Designing an antibody Fv against a Streptococcus suis MucBP protein

The binder covers a patch of strands and adjoining loops on a MucBP domain-containing protein from Streptococcus suis. This surface is largely polar, with threonine, serine, asparagine and exposed backbone available for hydrogen bonds, while prolines, glycines and a tyrosine offer places for a nonpolar side chain to rest.

The target sequence is: AHAPENGVVKEGEQTITYEYKEKVETPVVKTGSVVARYVIEGTEDEIADDKSVKPTDTPVDEPYGDTPPATITKDGKTYELVRTRTNEGDAPSNGTVVEGEQTITYEYKEKVETPV

The starting Fv is: VH: DVQLQESGPSLVKPSQTLSLTCSVTGDSIKIGFLSWIRKFPGNRLEYMGYVTNDGDTLYNPSLKSRISITRDTSKNQYYLDLNSVTTEDTATYYCANYFLGYWGQGTLVTVSA VL: DIVLTQSPATLSVTPGNSVSLSCRASQSVNKYLHWYQQKSHESPRLLIKAASTLESGIPSRFSGSGSGTDFTLSINSVETEDFGMYFCQQSLNALFTFGGGTKLEIK

A model of the two together, with the target as the first chain:
């Protein structure tokens, strides 16, 4: 790992733990953030404003968890949650903060009403 | 390290509320969110929900109308209340930290008339 | 909900032999899949986090592999203390779910 004795946590690894102890010198606290966004399945088209799950300056290794809405209404249409996206670089809905901004991407599809 | 221990009654009658306490000792910062999990006869595990440091909760939708998870920050204690129990709620109940790396010993709760 | 399907339900093995346990997810969970051991009358014990990262204090004969939907827990040269239940669990979604378990028993 990159300089683990000085508290550096590898990007994108949920498995890097807080293994170092406070050093004699004033340690630099590494921080990150977690944002959730809501897109139409298979696109980058957002259907709601981003949500701050963990704000800027959140210490690394702080746990986070987020529950997306089951449905979103936009422009008169109802969208249903399909999945938490797992593309390279996407964050899980539950994890720990790593350095930098992590983005959870929730995918939705338009609900097609079935007439009685 | 951190230690978790469940306590509460081992026998509850149907229609009553099952109430359990999770006591946390040691490095409580490592808990993060506090989770409740139960194991049914036949070895099926069910995640029941969590409570955050700020008191926000997530509940398993199958339990949402019956479950309450709360905390007392001054005592480092966490509580599970499950209302209107039936025999199908008989299980071993565990508390655990957010990553499910630290678990309590578990407490068997039998729901029986 | 993300359903995790473990196979086989029961695995009989002679100590010293190696085994592989399977966990399949109903949709991709990327690497956010974790493995637990539970022996009789004990609490679950985290073995592997994030598909392949060995938890501190776990013997190196345990290893994990896979990503997406197909995951494997391998035990190289099973020891007598390894018999018990093994569960997978996903943390991609807010509602964690567990697999149905694999019982590892002496042959």
């Amino acid at each position: 790992a990159h300089a683990p004795e000085n508290g550096v946590v590898k990007e994108g690894e949920q498995t890097i733990t807080y293994e170092y102890k406070e050093k004699v010198e004033t340690p630099v606290v590494k921080t990150g953030s977690v944002v959730a966004r809501y897109v139409i399945e298979g696109t980058e088209d957002e259907i709601a404003d981003d949500k701050s799950v963990k704000p800027t300056d959140t210490p690394v290794d702080e746990p986070y968890g987020d529950t997306p809405p089951a449905t979103i209404t936009k422009d008169g249409k109802t969208y249903e949650l399909v999945r938490t996206r797992t593309n390279e670089g996407d964050a899980p809905s539950n994890g720990t903060v790593v350095e930098g901004e992590q983005t959870i991407t929730y995918e939705y599809k338009e609900k097609v009403e079935t007439p009685v | 390290d951190v230690q978790l221990q469940e306590s509460g009654p081992s026998l509850v009658k149907p229609s009553q509320t099952l109430s359990l306490t999770c006591s946390v000792t040691g490095d409580s910062i490592k808990i993060g969110f506090l989770s409740w999990i139960r194991k049914f006869p036949g070895n099926r595990l069910e995640y029941m929900g969590y409570v955050t440091n700020d008191g926000d909760t997530l509940y398993n939708p199958s339990l949402k109308s019956r479950i309450s998870i709360t905390r007392d920050t001054s005592k480092n204690q966490y509580y599970l209340d499950l209302n209107s129990v039936t025999t199908e709620d008989t299980a071993t109940y565990y508390c655990a930290n957010y990553f499910l790396g630290y678990w309590g010993q578990g407490t068997l709760v039998t729901v029986s008339a | 909900d993300i359903v995790l399907t473990q196979s086989p339900a029961t695995l009989s093995v002679t100590p010293g032999n190696s085994v592989s346990l399977s966990c399949r997810a109903s949709q991709s969970v990327n690497k956010y899949l974790h493995w637990y051991q539970q022996k009789s009358h004990e609490s679950p014990r985290l073995l592997i986090k994030a598909a392949s990262t060995l938890e501190s204090g776990i013997p190196s004969r345990f290893s994990g592999s896979g990503s997406g939907t197909d995951f494997t827990l391998s035990i190289n040269s099973v020891e007598t203390e390894d018999f018990g239940m093994y569960f997978c669990q996903q943390s991609l979604n807010a509602l964690f779910t567990f697999g149905g378990g694999t019982k590892l028993e002496i042959k």

All structures and binding effects here are computed rather than measured, and they may be mistaken. Residues are numbered sequentially along each chain, not by an antibody convention.

At the start, heavy-chain F33 and Y98 lie against target P63 and Y64, while light-chain CDR-L1 and CDR-L3 cover target T84, T86 and P92 through N94. Each variant is made from, and compared with, the best design so far, which we call the template.

With light-chain K49N, the binder is expected to bind far less tightly. This framework lysine has no lasting contact with the target, yet with a short, neutral asparagine in its place the Fv cannot be positioned reliably. The contacts do not explain the loss.

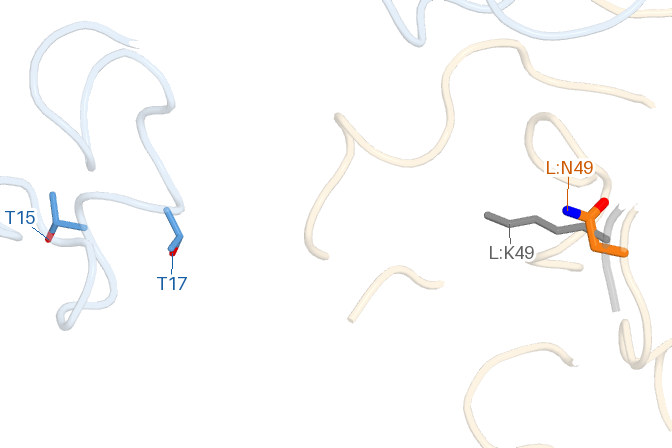
Light-chain K49N is shown with the old side chain in gray, the new one in orange, and target T15 and T17 in blue. Each close-up shows one of several predicted models, with close polar atoms joined by dashes; the description keeps to bonds found in a majority of the models.

Under heavy-chain Y50A and light-chain N30I, predicted binding is much worse. In the template, Y50 in CDR-H2 grazes target G65, D66 and N94, and N30 in CDR-L1 rests on target T86. The variant has no dependable binding geometry. Removing a large ring could be responsible, as could setting a nonpolar branch beside a polar loop.

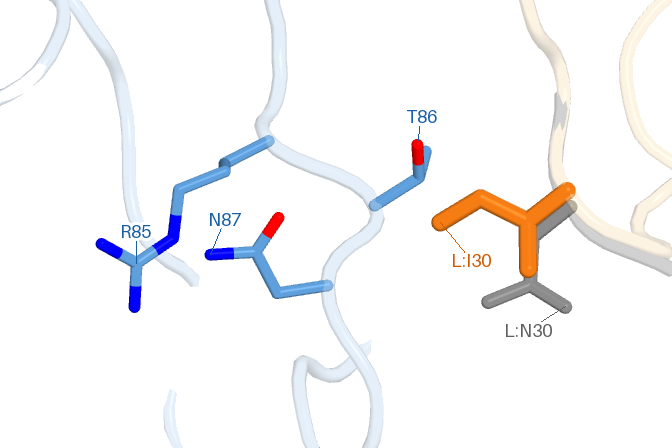
Light-chain N30I is overlaid on the template's pose, with target R85, T86 and N87.

Relative to the template, light-chain K31Y and H34Y are predicted to make the Fv a far poorer binder. Neither CDR-L1 residue touches the target consistently, and with two tyrosines here no convincing complex emerges. The added bulk may disturb neighbors that do make contact.

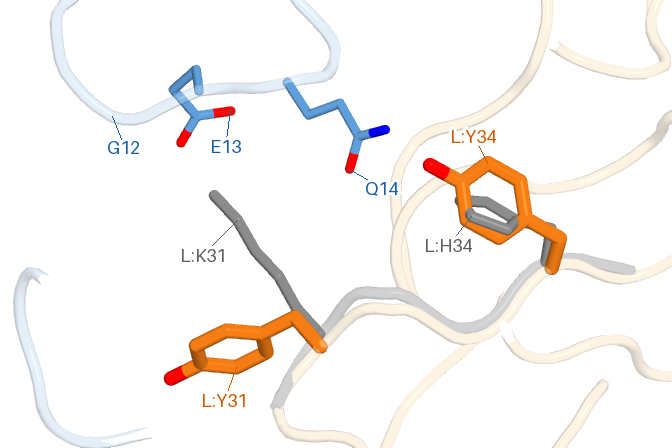
Light-chain K31Y and H34Y are overlaid on the template's pose, with target G12, E13 and Q14.

The computed effect of heavy-chain Y50E with light-chain S91R is a large reduction in binding. Both original residues meet the target only lightly, Y50 at target G65, D66 and N94, and S91 of CDR-L3 at target P92 and N94. The variant's placement is uncertain. Glutamate may be repelled by target D66, or arginine may not fit where serine does.

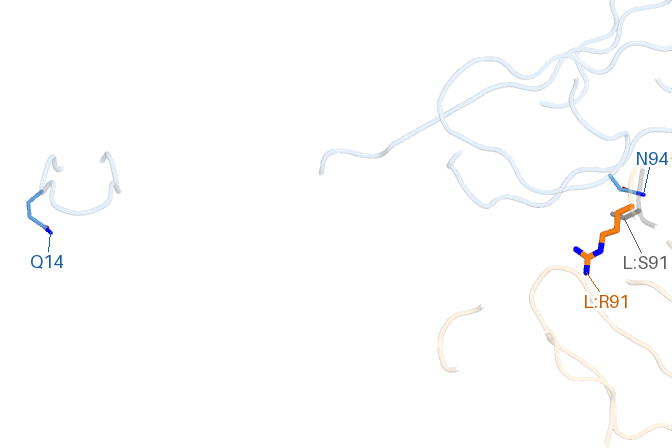
Light-chain S91R is shown with target Q14 and N94.

With light-chain H34Y alone, the binder is expected to bind much less tightly, and again it finds no reliable position. This mutation is therefore enough to account for the loss when it is paired with K31Y, whose own effect remains unknown. Since H34 has no steady target contact, an indirect cause seems likely, perhaps crowding at the base of the loops.

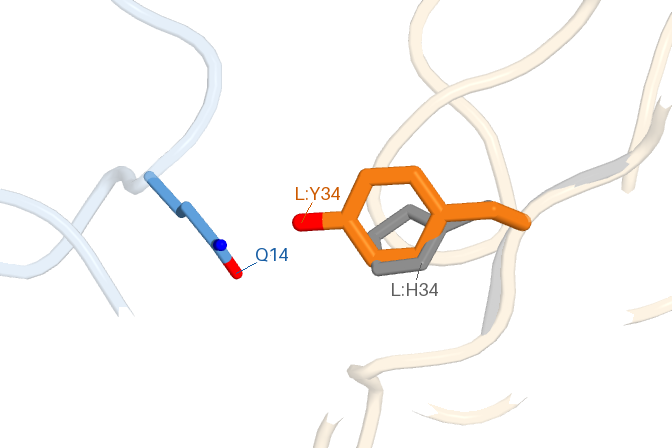
Light-chain H34Y is overlaid on the template's pose, with target Q14.

Under heavy-chain F99Y and light-chain N93Y, modelled binding is far worse. F99 in CDR-H3 lies over target G95 and T96, while N93 in CDR-L3 hydrogen-bonds to target T84 and, through its backbone, to target N94. The variant yields no trustworthy complex. It may bury an unpaired hydroxyl at the first position or lose a compact polar contact at the second.

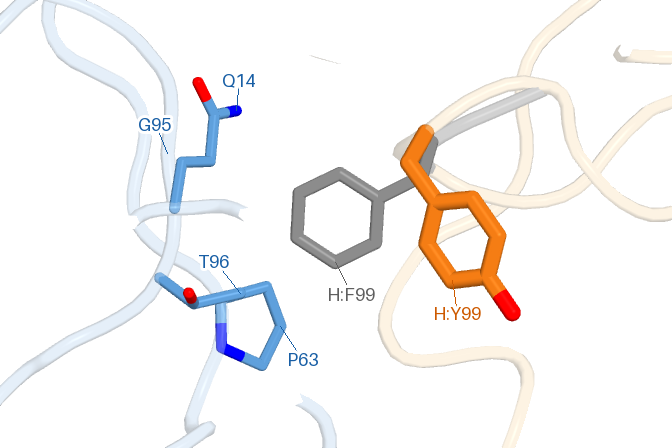
Heavy-chain F99Y is overlaid on the template's pose, with target Q14, P63, G95 and T96.

Compared with the template, light-chain N93F and F96Y give a much poorer predicted binder. Phenylalanine cannot supply the side-chain hydrogen bond from N93 to target T84, and tyrosine adds a hydroxyl to a ring that rests on target N94. No clear binding mode remains. Both variants with an aromatic at light-chain 93 fare badly, though neither isolates that change.

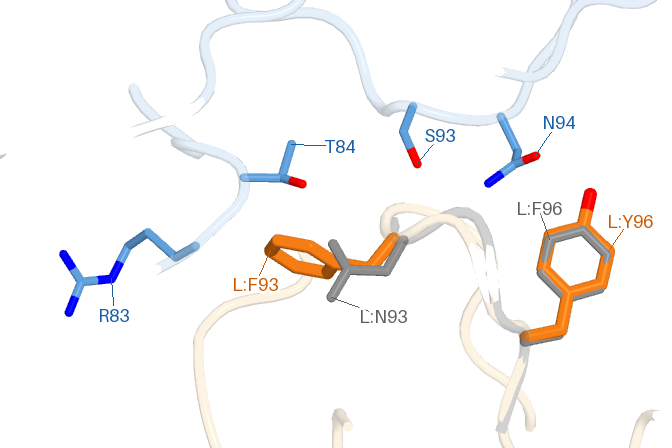
Light-chain N93F and F96Y are overlaid on the template's pose, with target R83, T84, S93 and N94.

The predicted effect of heavy-chain Y98F on binding is an improvement. This CDR-H3 tyrosine sits against target P63, Y64 and N94, and hydrogen-bonds to N94 and the backbone of Y64. Phenylalanine keeps the packing and gives up the bonds. A hydroxyl must shed water to enter an interface, and these bonds may not repay that cost. Y98F is carried forward in the template.

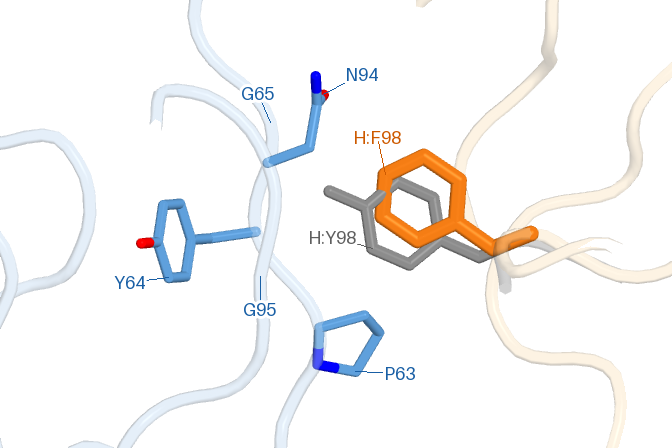
Heavy-chain Y98F is shown with target P63, Y64, G65, N94 and G95.

With light-chain Y32S, the binder is expected to hold the target far less tightly. The CDR-L1 tyrosine lies against target P92, a commonly favorable pairing of aromatic ring and proline. With the much smaller serine, the Fv has no well-defined place on the target, which suggests that this template depends on the ring.

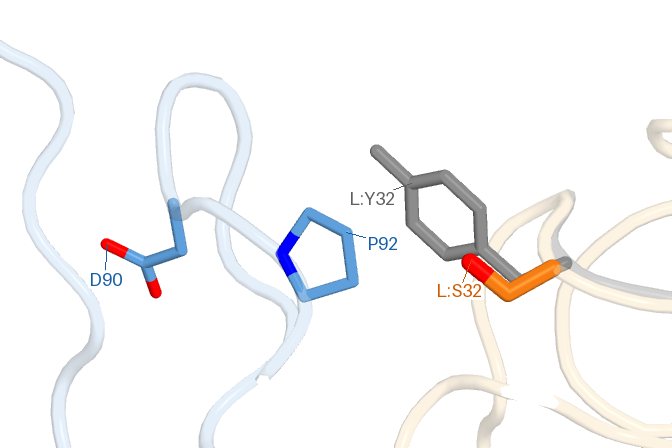
Light-chain Y32S is shown with target D90 and P92.

Under heavy-chain F33M, computed binding is much worse. Methionine in CDR-H1 still meets target P63 and Y64, as phenylalanine does. Across the interface, however, light-chain S28 stops packing against target T86, and the backbone of light-chain S91 loses a hydrogen bond to target N94. A flat, rigid ring may seat the whole Fv in a way that a flexible side chain cannot.

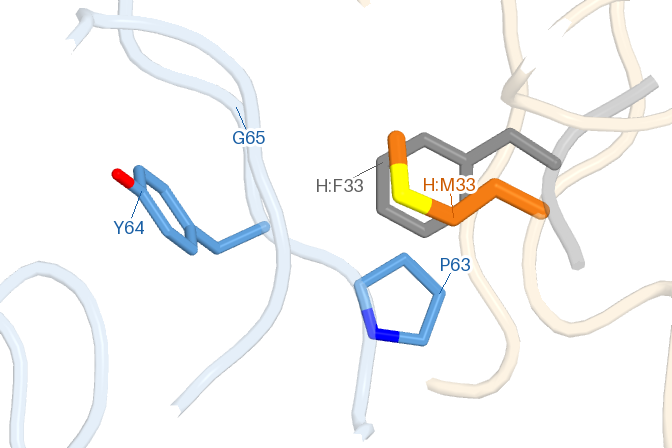
Heavy-chain F33M is shown with target P63, Y64 and G65.

Relative to the template, heavy-chain F33L makes a far poorer binder in the prediction. Leucine only brushes target P63 and Y64, heavy-chain F98 comes away from target Y64, and the same light-chain S28 and S91 contacts disappear. A new hydrogen bond from light-chain N30 to the backbone of target T86 does not compensate. Hydrophobicity alone appears insufficient at this position.

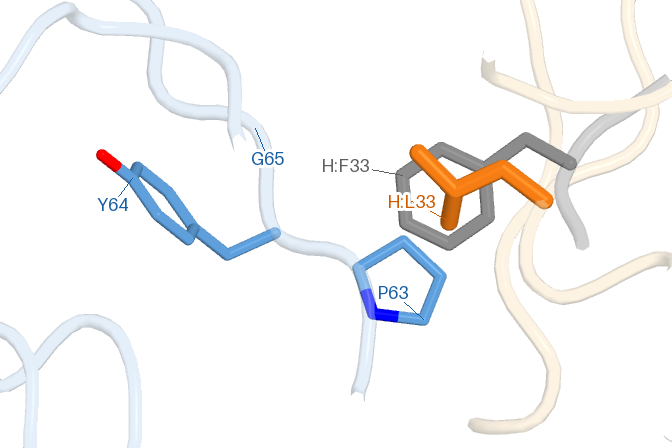
Heavy-chain F33L is shown with target P63, Y64 and G65.

The modelled effect of heavy-chain F33V with light-chain L92Y is a steep drop in binding. L92 is central to CDR-L3, nestling among target T84, T86 and P92 while its backbone hydrogen-bonds to target S93. The variant cannot be placed with confidence. Tyrosine may overfill that space, but valine also removes the ring from target P63 and Y64, so either mutation could be the cause.

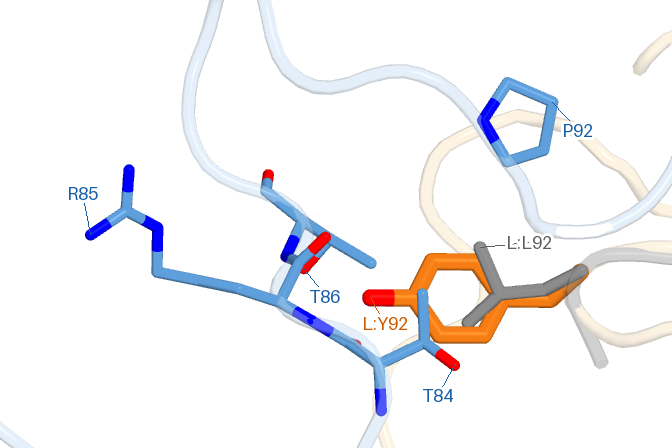
Light-chain L92Y is overlaid on the template's pose, with target T84, R85, T86 and P92.

With light-chain S28R and L92Y, the binder is expected to bind much more weakly. S28 in CDR-L1 touches and hydrogen-bonds to target T86, a close contact that a long arginine might struggle to reproduce. Once more there is no reliable complex. Two large losses now involve L92Y, which hints at a snug site for leucine, although each includes a second mutation.

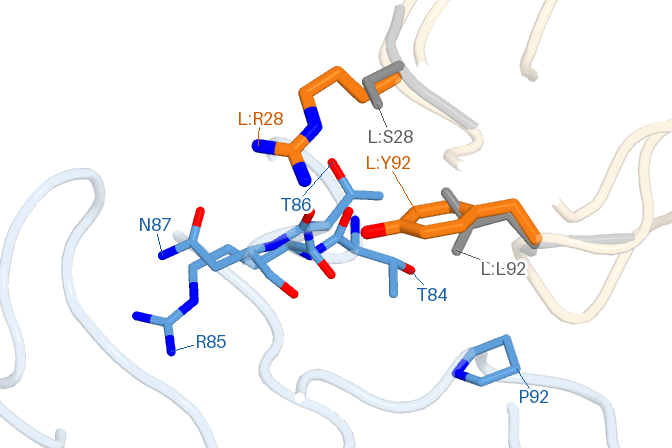
Light-chain L92Y and S28R are overlaid on the template's pose, with target T84, R85, T86, N87 and P92.

Under heavy-chain F33Y, predicted binding is worse. The ring stays against target P63 and Y64, and tyrosine adds hydrogen bonds to target K54 and the backbone of target P63. The loss is smaller than with methionine or leucine, consistent with a preference for an aromatic ring. As at heavy-chain 98, the hydroxyl may cost more to desolvate than its bonds return.

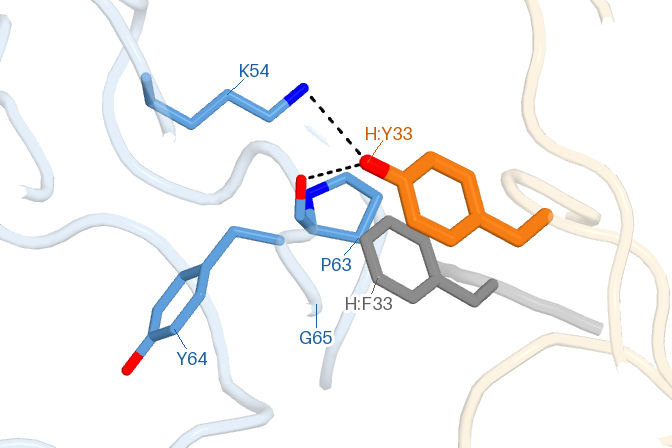
Heavy-chain F33Y is shown with target K54, P63, Y64 and G65.

Relative to the template, heavy-chain Y50R is predicted to make the Fv a better binder. Where tyrosine skims target G65, D66 and N94, arginine forms a hydrogen bond to target T67. Heavy-chain L58 also settles against T67, while heavy-chain F98 loses its packing with target Y64 and N94. The gain plausibly comes from a firmer hold on this loop. A positive charge near target D66 may help too, though no salt bridge to it appears. Y50R joins Y98F in the template.

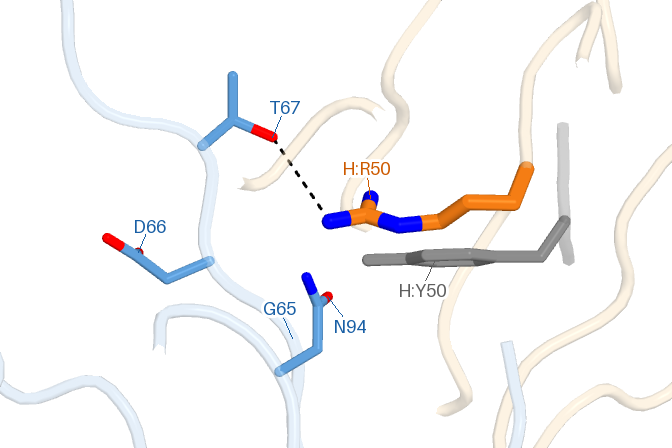
Heavy-chain Y50R is shown with target G65, D66, T67 and N94.

The computed effect of light-chain Y32S with N93D is an improvement in binding. Serine keeps only a faint touch on target P92, where tyrosine packs. Aspartate retains asparagine's hydrogen bond to target T84 and its backbone bond to target N94, so the contacts do not explain the gain. Recall that Y32S alone is very costly on the earlier template. Heavy-chain R50 may now make the ring dispensable, or aspartate may compensate for it, but neither new mutation can be credited separately. Both enter the template.

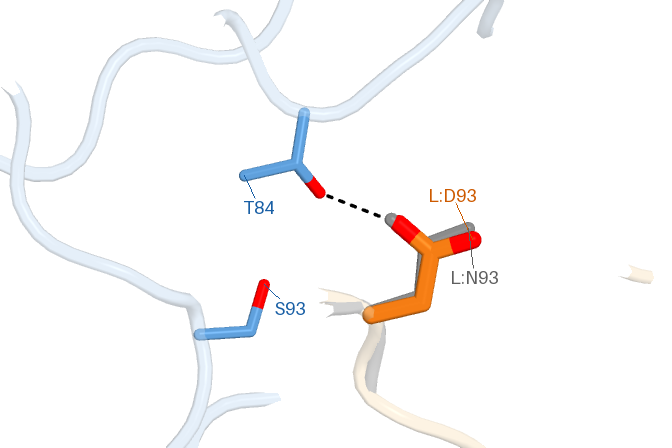
Light-chain N93D is shown with target T84 and S93.

With heavy-chain R50Y and light-chain S32Y, the binder is expected to bind far less tightly. The restored light-chain Y32 rests on target P92 again, heavy-chain F33 regains target P63, and heavy-chain F98 regains target Y64 and N94. However, heavy-chain 50 trades its hydrogen bond to target T67 for glancing contacts, heavy-chain D54 loses a salt bridge with target K54, and light-chain S91 loses its backbone bond to target N94. These polar contacts seem to outweigh the recovered packing, although the two reversions are not separated. The template is kept.

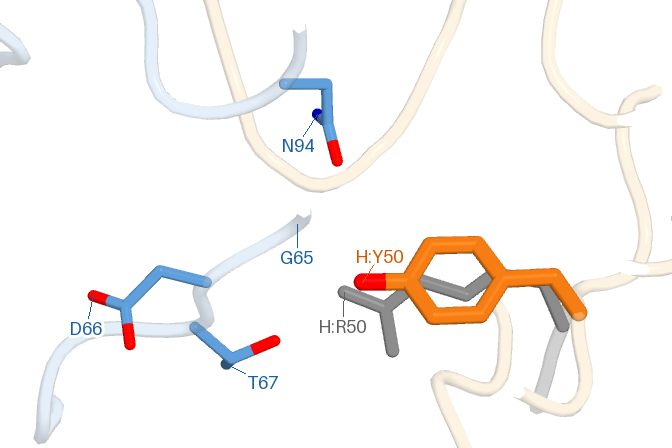
Heavy-chain R50Y is shown with target G65, D66, T67 and N94.

The best design overall carries heavy-chain Y50R and Y98F with light-chain Y32S and N93D. It is predicted to bind far better than the start, and its interface is modelled with confidence.

Its sequence is: VH: DVQLQESGPSLVKPSQTLSLTCSVTGDSIKIGFLSWIRKFPGNRLEYMGRVTNDGDTLYNPSLKSRISITRDTSKNQYYLDLNSVTTEDTATYYCANFFLGYWGQGTLVTVSA VL: DIVLTQSPATLSVTPGNSVSLSCRASQSVNKSLHWYQQKSHESPRLLIKAASTLESGIPSRFSGSGSGTDFTLSINSVETEDFGMYFCQQSLDALFTFGGGTKLEIK

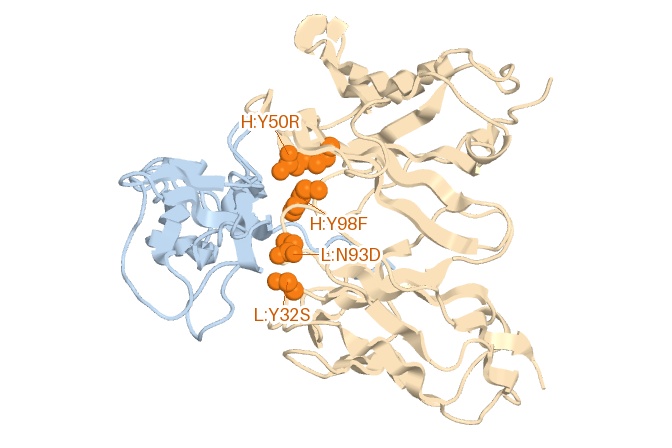
The whole final complex is shown with the target in pale blue, the binder in pale orange, and side chains that differ from the start as orange spheres.

On the light-chain side, the predictions favor compact residues that follow the target closely. Leucine at 92 fits among target T84, T86 and P92, and the backbone of positions 91 to 93 bonds to target S93 and N94. Small polar side chains serve around it, with light-chain D93 at target T84 and light-chain S28 and N30 at target T86, while light-chain F96 covers target N94.

On the heavy-chain side, they favor phenylalanine at 33 against target Y64, and retain it at 99 against target N94 and G95. They also prefer phenylalanine to tyrosine at 98, though it is not among the final design's main contacts. Arginine is favored at 50, where it holds target T67 alongside heavy-chain D56 and L58, and the acidic heavy-chain D54 pairs with target K54.

The predictions argue against aliphatic replacements at heavy-chain 33, ring hydroxyls at heavy-chain 33 and 98 even when they form hydrogen bonds, and light-chain K49N and H34Y even though those positions lack steady contacts. Large aromatic or basic residues at light-chain 91 to 93 also look unfavorable, on the weaker evidence of paired mutations. Giving up the ring at light-chain 32 is supported only in the company of heavy-chain R50 and light-chain D93.